User: What is the starting design, and how does it sit on its target?

Advisor: It is a 92-residue helical minibinder against a DM2 domain-containing protein from Tetrabaena socialis. Every structure and outcome here is a model's prediction, untested by experiment.

User: The target sequence is: MRRSIWEQDTQCAISDQLADFLHISRGTRISRVAVTRLINEYIKARNLRDPQDRYKILPDKGLADLFGATTGVTFFNYQKFLTAHFLSRPTIFQSRTVDR

The starting binder is: SIEELMILLRFVKRLRNEVLDMLREGKEEEEIATFLEVSLEGLKELIEDEDRRTLEKVIRALSNFMRELERMGAKRLARIVRDVIEEIEAEM

Which parts meet?

Advisor: The binder uses mainly its first two helices. Its Ile7, Phe11, Phe35 and Leu46 cover an aromatic patch formed by the target's Tyr55, Phe75 and Phe76, while its Val38 rests against target Arg32, Val33, Thr36 and Gln79. Binder glutamates pair with the target's Arg37, Lys44 and Arg54.

User: Taking this as the template, what do E4D and F35V do?

Advisor: The variant is a better predicted binder and becomes the template. In helix 1, Asp4 keeps the salt bridge to target Arg54 and adds a hydrogen bond to Tyr55. In helix 2, position 35 trades target Phe76 for Phe93 as the binder shifts. Either replacement could be responsible.

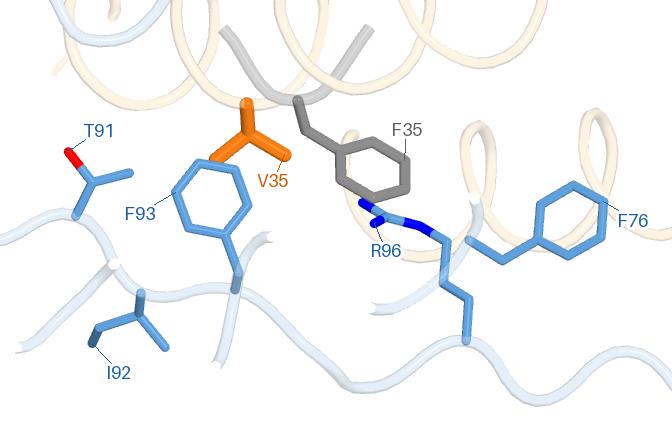
F35V near target Phe76 and Phe93, with the old side chain gray, the new one orange and target residues blue. Throughout, dashed lines are the polar contacts of just the one model drawn; the text goes by what most predictions agree on, which may be fewer bonds.

User: What about E3R with E31D?

Advisor: The prediction is essentially unchanged, so the template stays. Binder position 3 grazes target Tyr55 instead of Arg100, and position 31 loses its faint contact with Pro90, Thr91 and Ile92. Both seem peripheral.

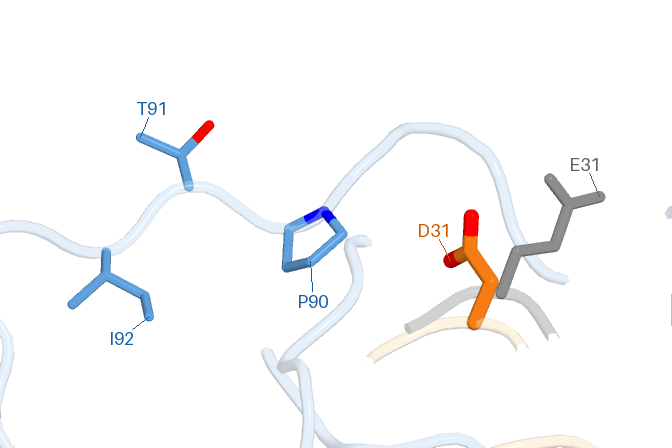
E31D beside target Pro90, Thr91 and Ile92.

User: And T34S with L46W?

Advisor: This pair is predicted to be severely damaging, leaving no reliable binding arrangement. Binder Thr34 only brushes the target, but Leu46 nestles against its Tyr55, Phe75 and Phe76, where tryptophan may be too bulky.

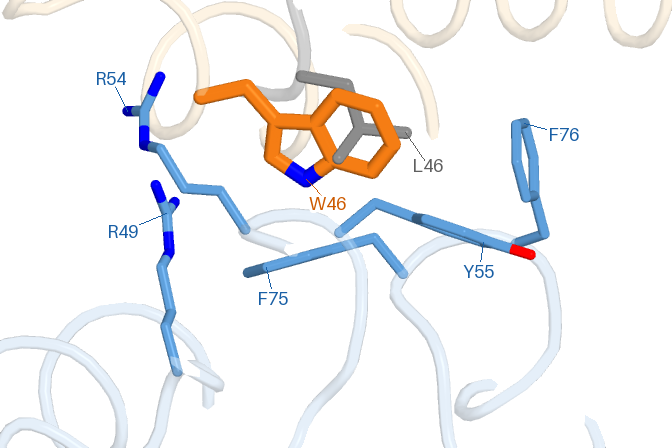
L46W among target Tyr55, Phe75 and Phe76.

User: How do K27F, E37D and G42H fare?

Advisor: They come out far behind in the prediction, with no dependable placement. In the template, binder Lys27 and Gly42 hardly meet the target, while Glu37 lies against its Val33. Shortening that glutamate or crowding position 42 could hurt, but the effects cannot be separated.

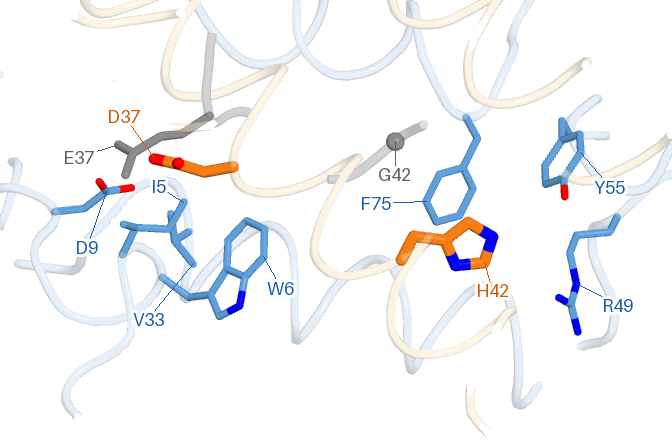
E37D and G42H with target Asp9, Val33 and Phe75.

User: What happens with L15I, V35G and V38M?

Advisor: A much weaker binder is expected. Position 15 loses a marginal contact with target Arg96, and Gly35 has no side chain to meet Phe93. Binder Met38 leaves target Val33 and Phe93 for Leu82 and Phe86 as the binder moves. Small branched side chains at 35 and 38 may seat helix 2 better.

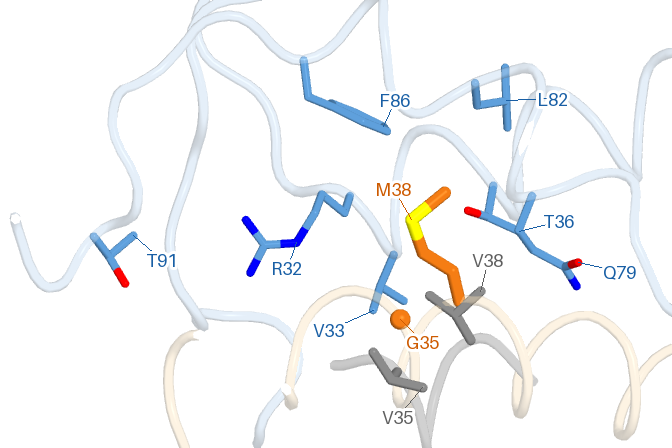
V38M and V35G with target Arg32, Val33, Gln79 and Leu82.

User: What about I7H with L46W?

Advisor: The variant is a far poorer predicted binder. Of Ile7's target partners, Tyr55, Phe76, Val98 and Arg100, histidine keeps only Tyr55. Binder Trp46 loses target Phe75 and the backbone hydrogen bond to Arg54, and binder Asp4 loses its polar contacts. Both rings probably fit the aromatic patch poorly.

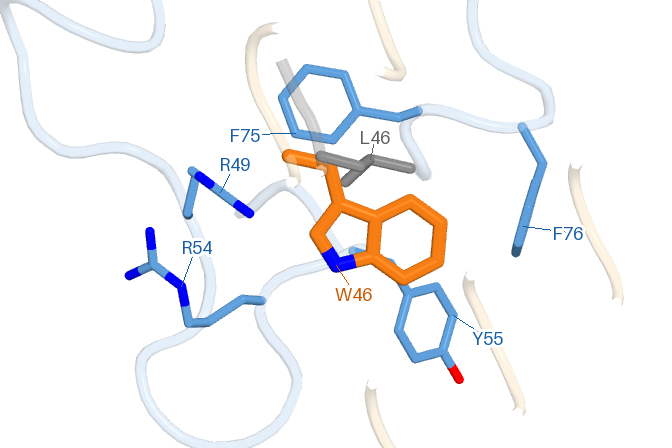
L46W beside target Arg54, Tyr55, Phe75 and Phe76.

User: And D4E with E18K?

Advisor: Together they are predicted to be very damaging. Binder Glu4 still pairs with target Arg54 but lacks the hydrogen bond to Tyr55. The charge reversal at 18 removes a salt bridge to target Arg96 and packing on Gln94, and binder Val35 and Val38 slip off target Phe93.

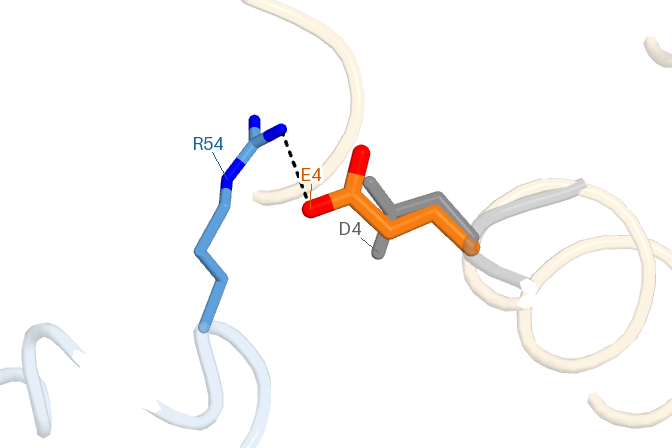
D4E near target Arg54, with the old binder laid onto the new pose.

User: What do R10F and E18R give?

Advisor: This variant comes out behind in the prediction. Binder position 10 gives up only a faint contact with target Asp99, whereas Arg18 loses Gln94 and Arg96. Both positive replacements at 18 suggest that an acid suits the target's arginine better, though neither is isolated.

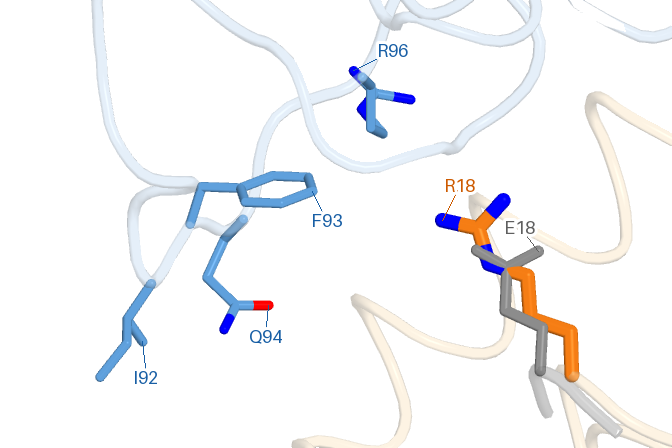
E18R near target Gln94 and Arg96.

User: How about I2E, M6R and G42I?

Advisor: The variant is expected to be a stronger binder and is the new template. Binder positions 2 and 6 have no lasting target contact before or after. Gly42 merely skims target Asn40, whereas Ile42 packs against Phe75 and Tyr78. Filling that hydrophobic space is the likeliest explanation, although all three change together.

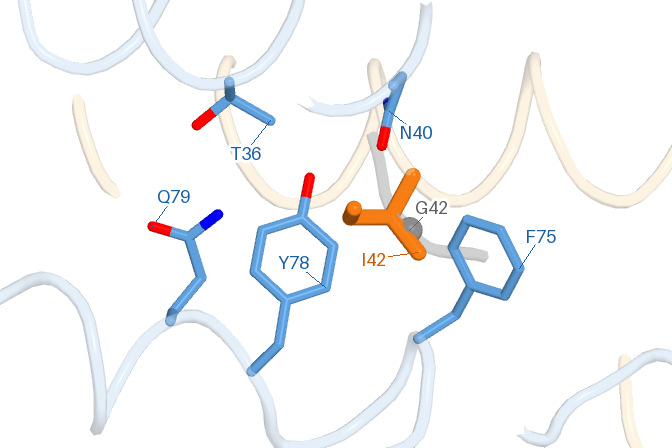
G42I with target Asn40, Phe75 and Tyr78.

User: What follows from E41P, L46S and E48Y?

Advisor: The prediction puts them far behind, with no trustworthy complex. The binder gives up the glutamates that pair with target Arg37 and Lys44, along with the leucine on the aromatic patch. Proline may also distort helix 2.

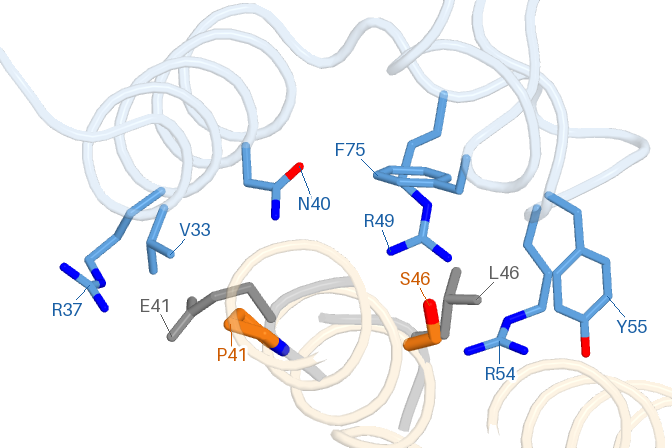
L46S and E41P near target Arg37, Tyr55 and Phe75, with the variant laid onto the earlier design's pose.

User: And I7T, E30V and E50R?

Advisor: These make a much poorer predicted binder. Binder Thr7 still touches target Tyr55 and Phe76, but is smaller and more polar. Val30 exchanges a hydrogen bond to target Thr10 for packing on Trp6, Ile92 and Phe93. In the binder's loop, Arg50 puts a like charge beside target Arg54, plausibly turning attraction into repulsion.

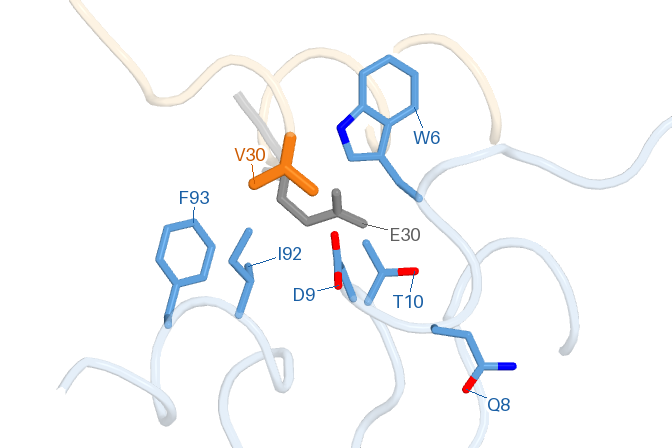
E30V with target Trp6, Thr10, Ile92 and Phe93.

User: What about I7W with E87V?

Advisor: The pair is predicted to be highly damaging. Binder Trp7 keeps target Tyr55 but loses Phe76, and position 87 in helix 4 leaves target Met1. The histidine, threonine and tryptophan variants together suggest that isoleucine suits position 7, though each carries other changes.

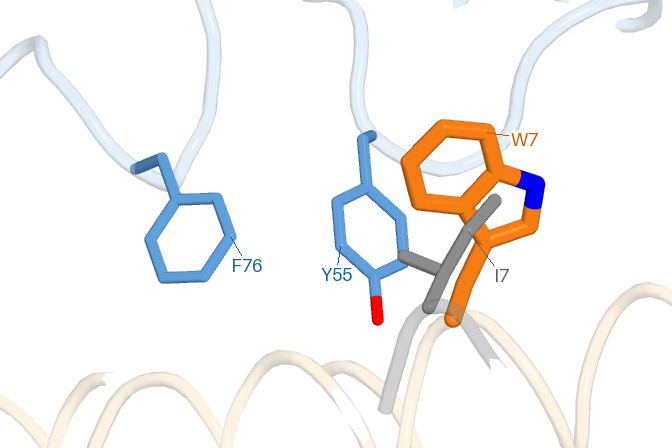
I7W beside target Tyr55 and Phe76.

User: How do K44R and E50L compare?

Advisor: They are predicted to be tolerated, with no clear gain, so the template stays. Binder Arg44 approaches the like charge of target Arg2, and Leu50 gives up the salt bridge to Arg54. That bridge appears dispensable.

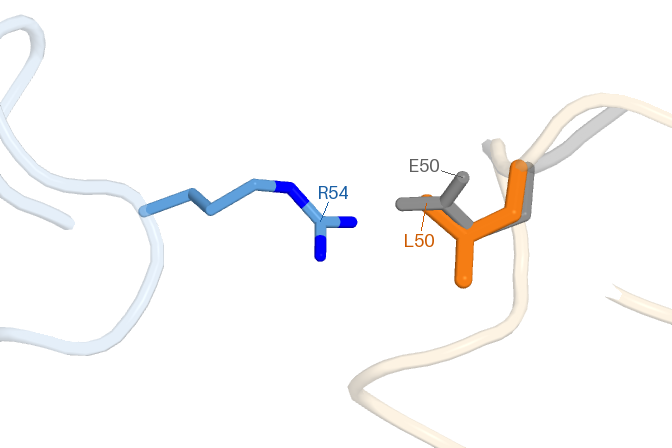
E50L near target Arg54.

User: And L46F with R76K?

Advisor: A weaker binder is expected. Binder Phe46 retains leucine's partners and adds target Arg49, while Lys76 reaches target Trp6. However, the binder shifts, its Glu30 losing target Thr10 and its Glu45 losing target Lys44. The larger ring may gain local packing at the expense of overall fit.

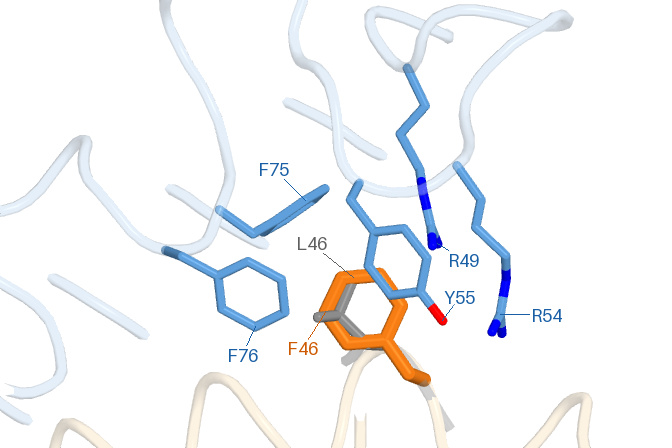
L46F among target Arg49, Arg54, Tyr55, Phe75 and Phe76.

User: What do E37D and E41N do?

Advisor: They fall far behind in the prediction, and no convincing complex forms. In the template, binder Glu37 packs on target Val33 and Glu41 pairs with Arg37. Both replacements are shorter and asparagine is uncharged, so reach and charge probably matter here.

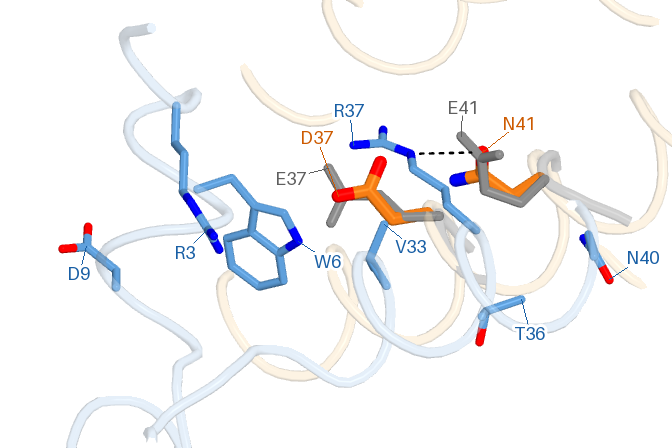
E41N and E37D near target Val33 and Arg37.

User: What about V38L with I42T?

Advisor: The result is a poorer predicted binder. Binder Leu38 keeps valine's target partners, Arg32, Val33 and Gln79, but Thr42 holds only Phe75 and loses Tyr78. This fits a preference for a larger hydrophobic side chain at 42, though the leucine may contribute.

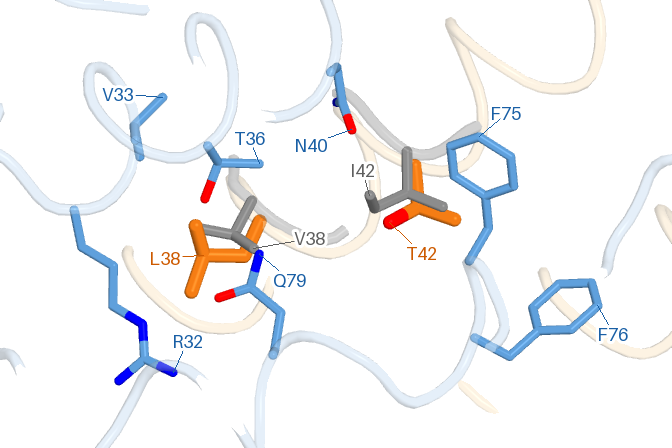
V38L and I42T with target Arg32, Val33, Phe75 and Gln79.

User: And K44L with D83K?

Advisor: These are predicted to be advantageous and are carried forward. Binder Lys44 has no steady partner, whereas Leu44 packs against target Arg2. In helix 4, Asp83 only brushes that arginine, while Lys83 forms a salt bridge with target Glu7. The binder shifts, bringing its Glu37 and Leu40 onto target Trp6 and its Glu41 to Arg2. A closer hold on the target's N-terminal segment may explain the gain.

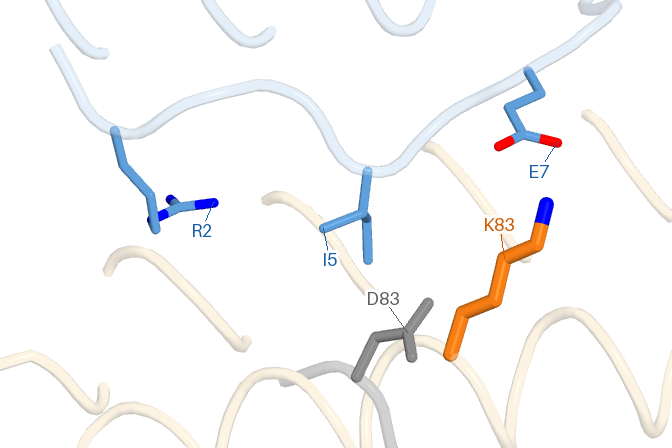
D83K with target Arg2, Ile5 and Glu7.

User: Which design is best overall?

Advisor: The template carrying E4D, F35V, I2E, M6R, G42I, K44L and D83K comes out far ahead of the start in the prediction, with a confidently modelled interface.

Its sequence is: SEEDLRILLRFVKRLRNEVLDMLREGKEEEEIATVLEVSLEILLELIEDEDRRTLEKVIRALSNFMRELERMGAKRLARIVRKVIEEIEAEM

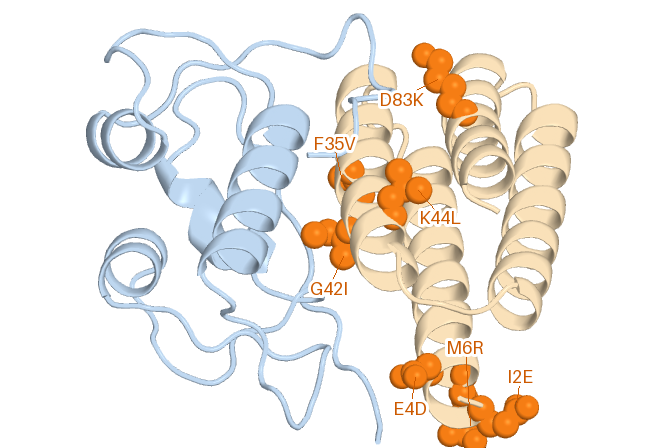
The whole final complex, with the target pale blue, the binder pale orange and side chains that differ from the start as orange spheres.

User: So what does this target want from a binder?

Advisor: The predictions favor medium-sized aliphatic side chains, the binder's Ile7, Ile42 and Leu46, on the target's Tyr55, Phe75, Phe76 and Tyr78, with compact valines at 35 and 38 beside its Phe93. Around this core they favor binder acids: Asp4 for target Arg54 and Tyr55, Glu18 for Arg96, Glu30 for Thr10, Glu37 along Trp6 and Val33, and Glu41 for Arg2 and Arg37. The binder's Leu44 and Lys83 suit the target's N-terminal Arg2 and Glu7.

They disfavor rings or small polar residues at binder positions 7 and 46, glycine at 35, shortened side chains at 37 and 41, and positive charge at 18 or 50. Since the replacements come in groups, each single-position preference remains an inference.